Client: A lone arginine stands out in the largely nonpolar site on my target, a DUF3168 domain-containing protein from Sphingomonas.

The target sequence is: MIAGTLLQAMLVARLRGALAGASVFEAPPVRSARPFVVVDMPVLSDWGTKDAAGREGRVVVQLFDDGEVPERLRTLAAVAEGAVLSAPAGLAGWRIVSLVFVRSRVVREGKGWVGSVEFRVRMLAG

My starting minibinder, 73 residues long, is: SPREREFEEAERVFKTMVKAYKKAVKDGKFKEDFFYLVDLFGALIQYLKENFPDSELLKKTIKVYKEVLKRGQ

The predicted pose of the binder on its target:
Amino acid sequence: MIAGTLLQAMLVARLRGALAGASVFEAPPVRSARPFVVVDMPVLSDWGTKDAAGREGRVVVQLFDDGEVPERLRTLAAVAEGAVLSAPAGLAGWRIVSLVFVRSRVVREGKGWVGSVEFRVRMLAG
Amino acid sequence: SPREREFEEAERVFKTMVKAYKKAVKDGKFKEDFFYLVDLFGALIQYLKENFPDSELLKKTIKVYKEVLKRGQ
Repeated sequence: MIAGTLLQAMLVARLRGALAGASVFEAPPVRSARPFVVVDMPVLSDWGTKDAAGREGRVVVQLFDDGEVPERLRTLAAVAEGAVLSAPAGLAGWRIVSLVFVRSRVVREGKGWVGSVEFRVRMLAG
Repeated sequence: SPREREFEEAERVFKTMVKAYKKAVKDGKFKEDFFYLVDLFGALIQYLKENFPDSELLKKTIKVYKEVLKRGQ
């Protein structure tokens, strides 16, 4: 859906501006230095009223880092959360009407770390 | 059909973005809006290449995108 593509592009642009020292991607890269961040393509479902088209779903930001402890990853996750939650509501004929934090987690993956920050979004056309 | 609805939504997005571009130029705010316009026109092109690659809308969107880039020189 076009709304998901626009949302992803806007969030990638915001995160690139907010996250110094980390590359931000729309899909998992073949190679990248750590830390790096991926904004998953939002999967949206129909939502709204009979008079206005709407979409709802989840936004997931994944973060990848190395090191013995996850402190840098946790800092990046906190900055990413703030940047996403402060996103402007207007988006090329769509309007974000709700964007709320759901959860975050950090887990060890091999010798490194993977984090995720999840949000719920609702958008209306207009 | 769902595919026709998606195409119509893309057409509305295109029209909205063209209006925003023209308004930014008219109001003398194009430089402030430049990266926003480039990013969102680029996203629309990506979407159309993946979902409606043979559409006239894709061709129109690429033409406007190139115009925006040239004006930002």

Consultant: The structures here are all modeled, so read every effect on binding as a prediction rather than a measurement. Each candidate is built on, and compared with, the best so far, the working design.

Client: How does E6→L + T16→M, in the binder's first helix, fare?

Consultant: It underperforms in silico. Binder E6 has no steady partner, while T16 rests against target A92 and G93. Methionine may be too long for that loop, but the candidate has no reliable pose, and neither substitution can be blamed alone.

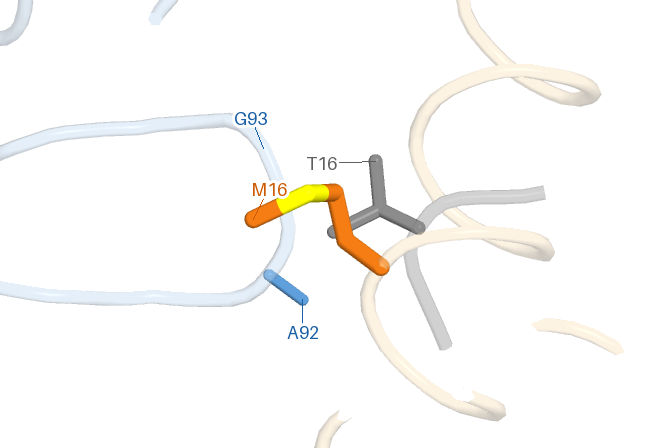
T16→M beside target A92 and G93, with the old side chain gray, the new one orange and target residues blue. These views use one predicted model apiece and draw its polar contacts as dashes; the text follows the consensus of the predictions, so the two can differ.

Client: What about V13→I, in the same helix?

Consultant: That is predicted to be harmful. Valine nestles against target I2 and L6. Isoleucine adds just one carbon, yet the model cannot place the binder with confidence, which suggests a tight fit.

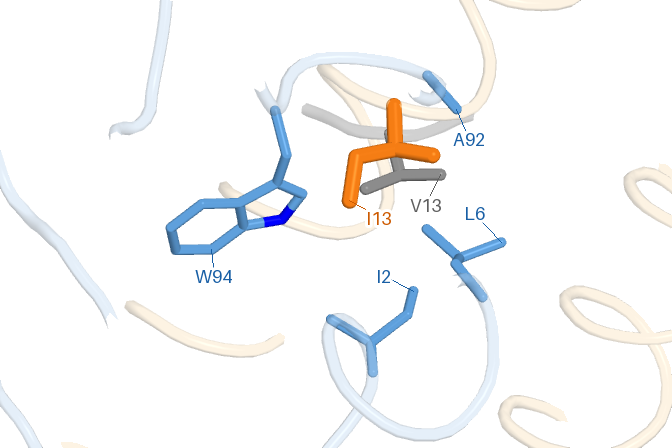
V13→I with target I2, L6, A92 and W94.

Client: And V13→F?

Consultant: It is also less likely to bind, by the model. Valine's contacts with target I2 and L6 give way to an uncertain pose. Both replacements are hydrophobic and larger, so size is the probable obstacle.

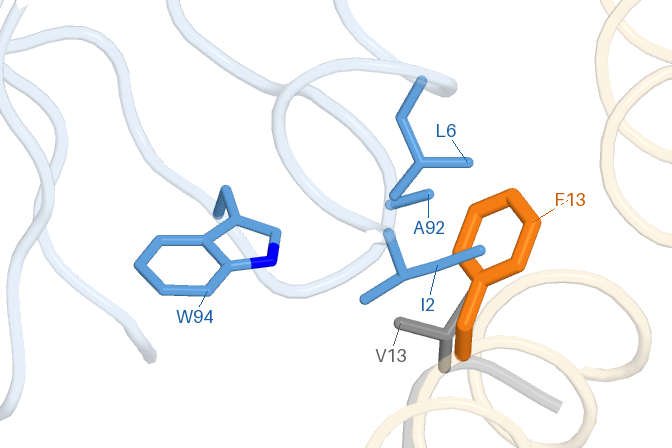
V13→F with target I2, L6, A92 and W94.

Client: What does A43→P do in the second helix?

Consultant: It underperforms in silico. Alanine grazes target T5, L6 and A9, whereas proline yields no dependable complex. Lacking a backbone amide hydrogen, proline may distort the helix where it meets the target.

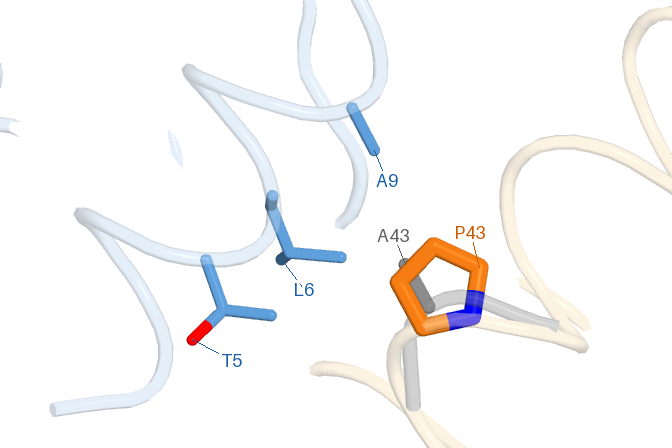
A43→P near target T5, L6 and A9.

Client: How about R5→K + M17→L, in the first helix?

Consultant: The pair is predicted to be harmful. Binder R5 forms a salt bridge with target D46, despite the nearby positive charge of target R55, and binder M17 leans on target A92. Both replacements keep the general chemistry but alter reach and shape. With the new pose unresolved, their effects cannot be separated.

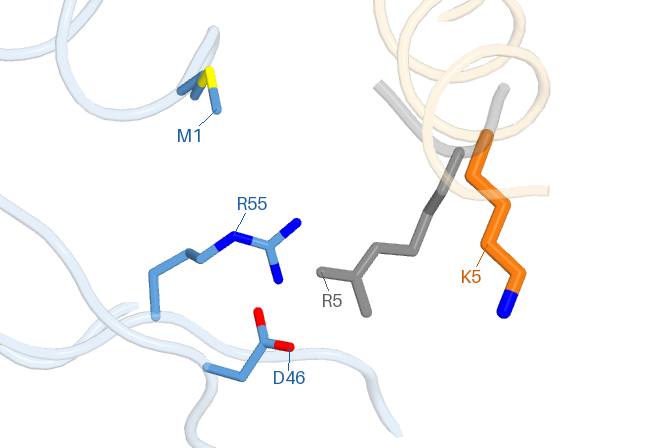
R5→K with target M1, D46 and R55.

Client: And Y47→F, in the second helix?

Consultant: The model makes it less likely to bind. Tyrosine lies against target M1 and I2, and phenylalanine leaves the binder's placement uncertain. The hydroxyl seems to matter, though the contacts don't show why.

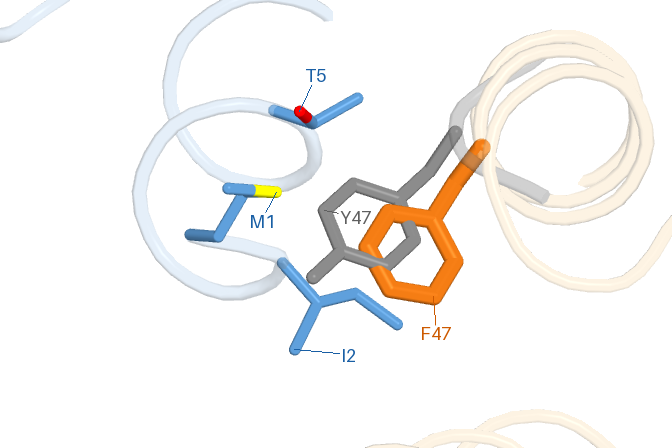
Y47→F with target M1, I2 and T5.

Client: What happens with A20→E, in the first helix?

Consultant: It outperforms the start in silico by a wide margin and becomes the working design. Alanine has no steady target contact, and glutamate only brushes target A92. So slight a contact doesn't explain so large a gain.

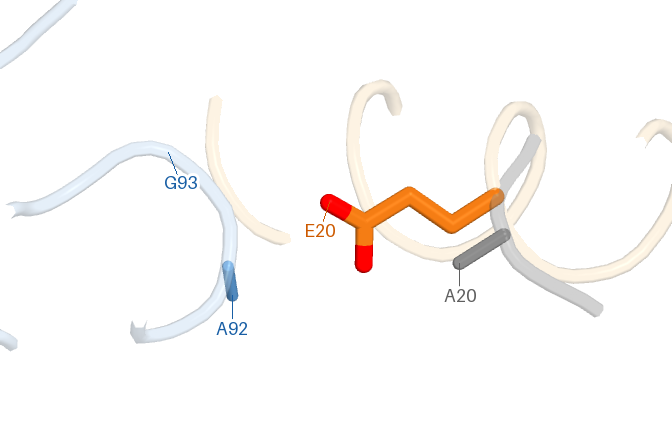
A20→E near target A92 and G93.

Client: What about T16→R, one turn away?

Consultant: It is predicted to be harmful. Arginine keeps threonine's contacts with target A92 and G93 and adds a hydrogen bond to the backbone of target G126. Pinning down a long, flexible side chain may cost more than that bond returns.

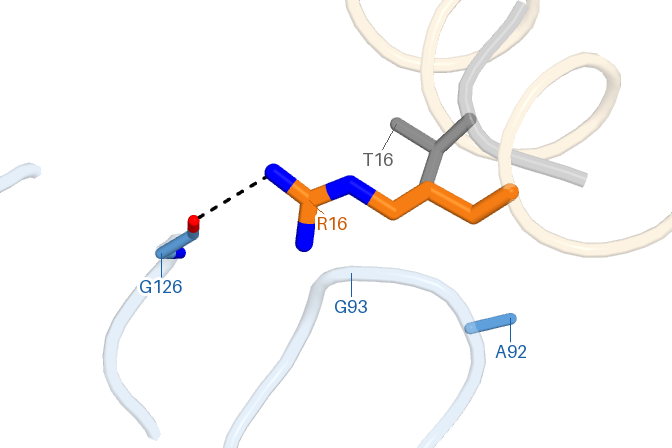
T16→R with target A92, G93 and G126.

Client: How does Y47→I compare?

Consultant: It underperforms badly in silico. In the working design, tyrosine covers target M1, I2 and T5; with isoleucine, no trustworthy pose emerges. Since phenylalanine also falls short, hydrophobicity alone seems insufficient here.

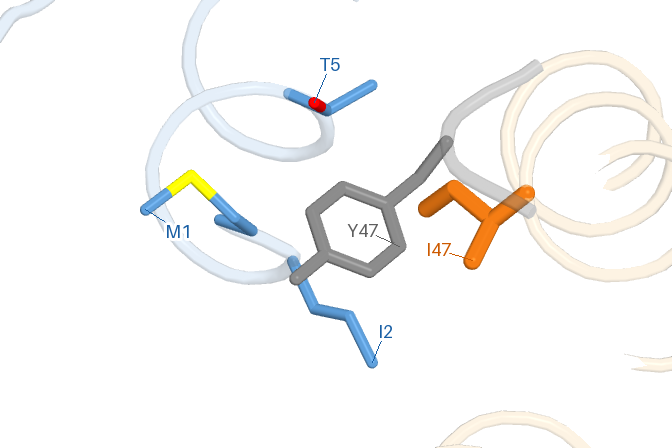
Y47→I with target M1, I2 and T5.

Client: And L40→A, also in the second helix?

Consultant: By the model, that candidate is far less likely to bind. Leucine meets target L91, while the alanine variant has no settled position. Shortening the side chain probably leaves a gap in the hydrophobic interface.

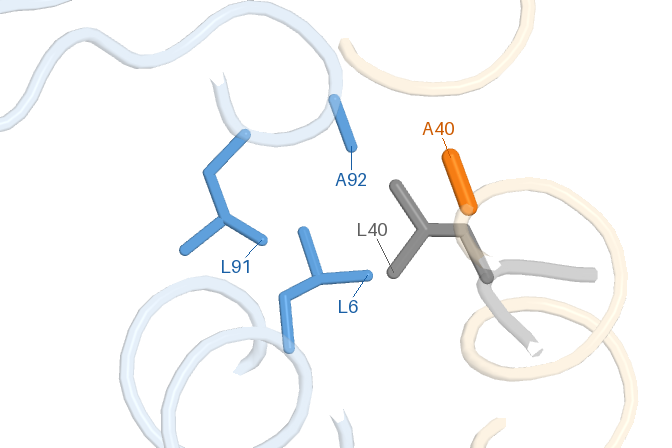
L40→A with target L6, L91 and A92.

Client: What comes of E9→D + E20→H, in the first helix?

Consultant: Together they are predicted to be very harmful. Aspartate preserves the salt bridge to target R55, while histidine loses the light touch on target A92. Giving up the binder's E20 could account for the drop, but the shorter acid at position 9 may contribute too.

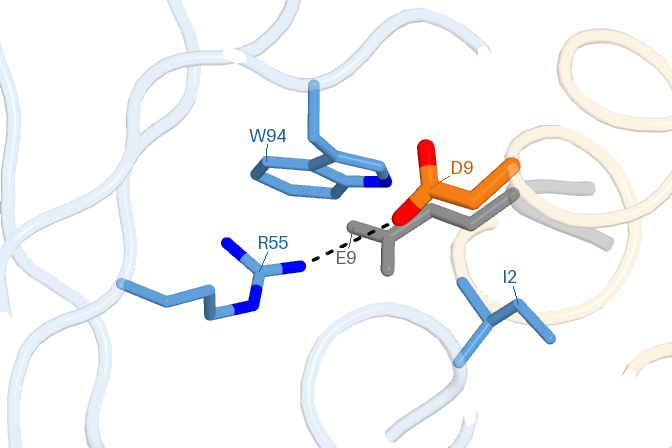
E9→D with target I2, R55 and W94.

Client: How about D39→V, in the second helix?

Consultant: It is predicted to be very helpful, and joins A20→E in the working design. Aspartate only skims target A13, whereas valine fits against target A9, M10 and A13. Binder F35 also gains contact with target A13. This nonpolar stretch of helix probably suits valine better than a charge that prefers water.

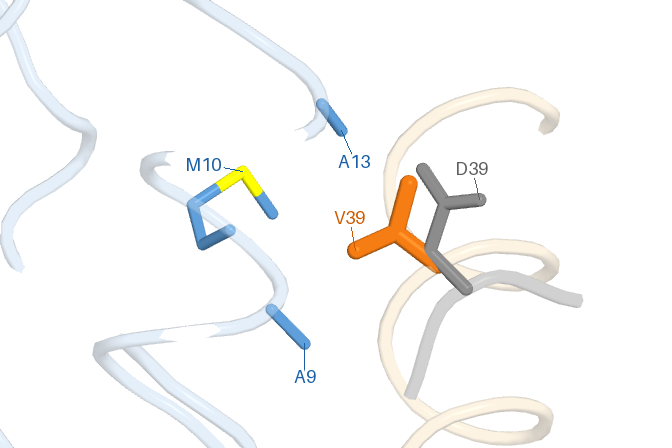
D39→V with target A9, M10 and A13.

Client: What does A10→Y do in the first helix?

Consultant: In silico, it underperforms severely. Tyrosine presses on target I2, which alanine hardly reaches, and other contacts shift. Binder E9 gains contact with target I2, and binder Y36 with target G90 and L91. However, E9 loses its salt bridge to target R55, and binder A43 and Y47 lose their hold on target L6 and I2, respectively. The ring appears to push the binder out of register.

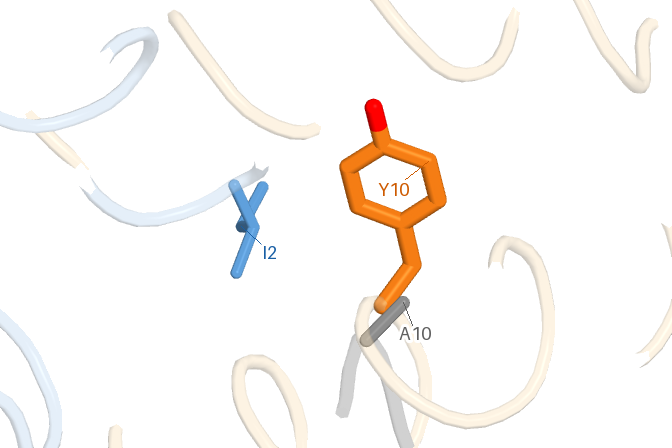
A10→Y beside target I2.

Client: And A10→F?

Consultant: That too is predicted to be strongly harmful. Alanine's faint contact with target I2 gives way to an unresolved complex. Both aromatic rings fare poorly, which points to bulk more than to tyrosine's hydroxyl.

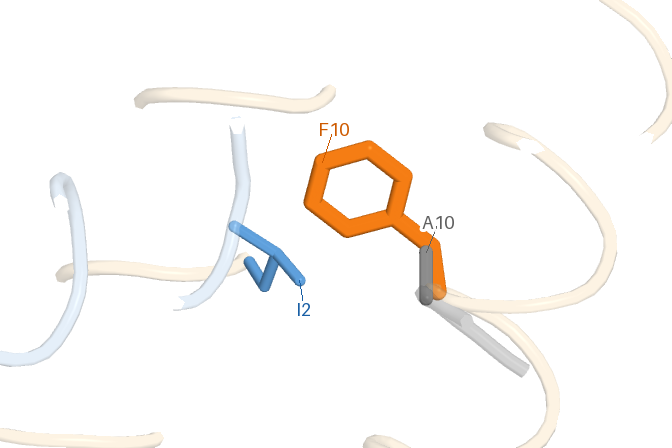
A10→F beside target I2.

Client: What about M17→Y, further along that helix?

Consultant: Binding becomes much less likely, by the model. Methionine rests on target A92, and the tyrosine variant cannot be placed reliably. A rigid ring may fit this loop less easily than a flexible, unbranched chain.

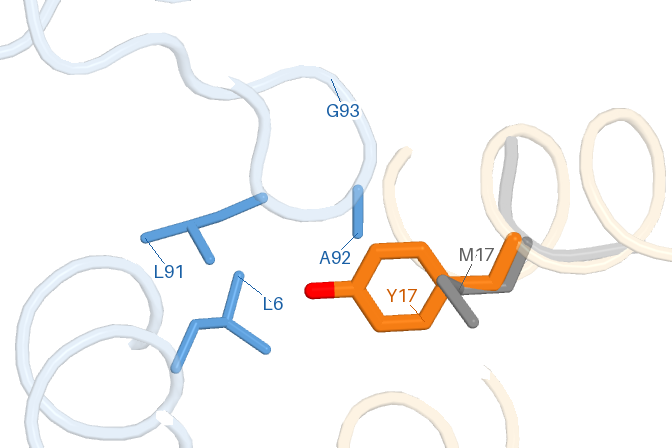
M17→Y, laid onto the working design's pose, with target L6, L91, A92 and G93.

Client: How does L40→M + Q46→K, in the second helix, fare?

Consultant: It outperforms the working design in silico, so both substitutions are kept. By now leucine contacts target L6, M10, L91 and A92, and methionine retains those partners. Glutamine hydrogen-bonds to target E26; lysine instead lies along it, forms a salt bridge with it and hydrogen-bonds to target Q8. The charge pairing plausibly helps, but neither substitution is tested alone.

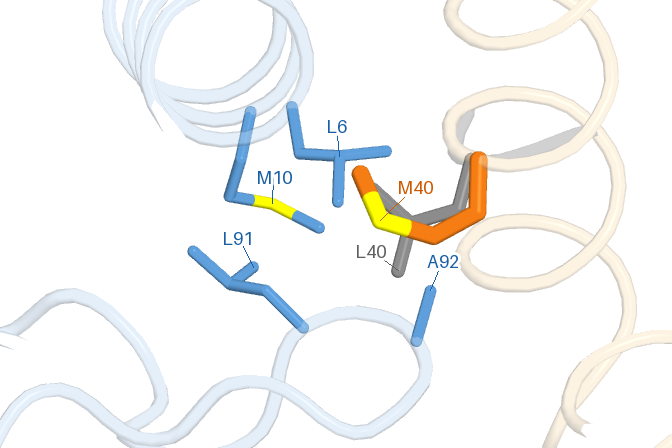
L40→M with target L6, M10, L91 and A92.

Client: Which design is best overall?

Consultant: The one carrying A20→E + D39→V + L40→M + Q46→K. It far outperforms the start in silico, and its interface is predicted with confidence.

Its sequence is: SPREREFEEAERVFKTMVKEYKKAVKDGKFKEDFFYLVVMFGALIKYLKENFPDSELLKKTIKVYKEVLKRGQ

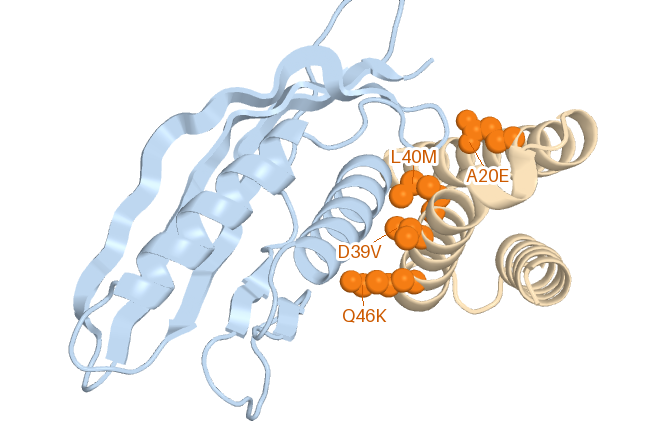
The whole final complex, with the target pale blue, the binder pale orange and side chains that differ from the start as orange spheres.

Client: So what does this target want from a binder?

Consultant: The predictions favor a closely fitted hydrophobic center flanked by complementary charges. On the binder's first helix, that means compact V13 against target I2 and L6, with modest T16 and flexible M17 at target A92. On the second, nonpolar F35 and V39 cover the target helix around A13, a sizable hydrophobic residue at 40 spans target L6, M10, L91 and A92, small A43 sits against target T5 and L6, and Y47 covers target M1, I2 and T5.

Around these, binder R5, E9 and K46 pair with target D46, R55 and E26, respectively, and binder Y36 hydrogen-bonds to the backbone of target A92. Glutamate is favored at binder position 20, for unclear reasons. The predictions argue against extra bulk at binder positions 10, 13 and 16, tyrosine at 17, aspartate at 39, alanine at 40, proline at 43, and trading the tyrosine at 47 for a purely hydrophobic side chain.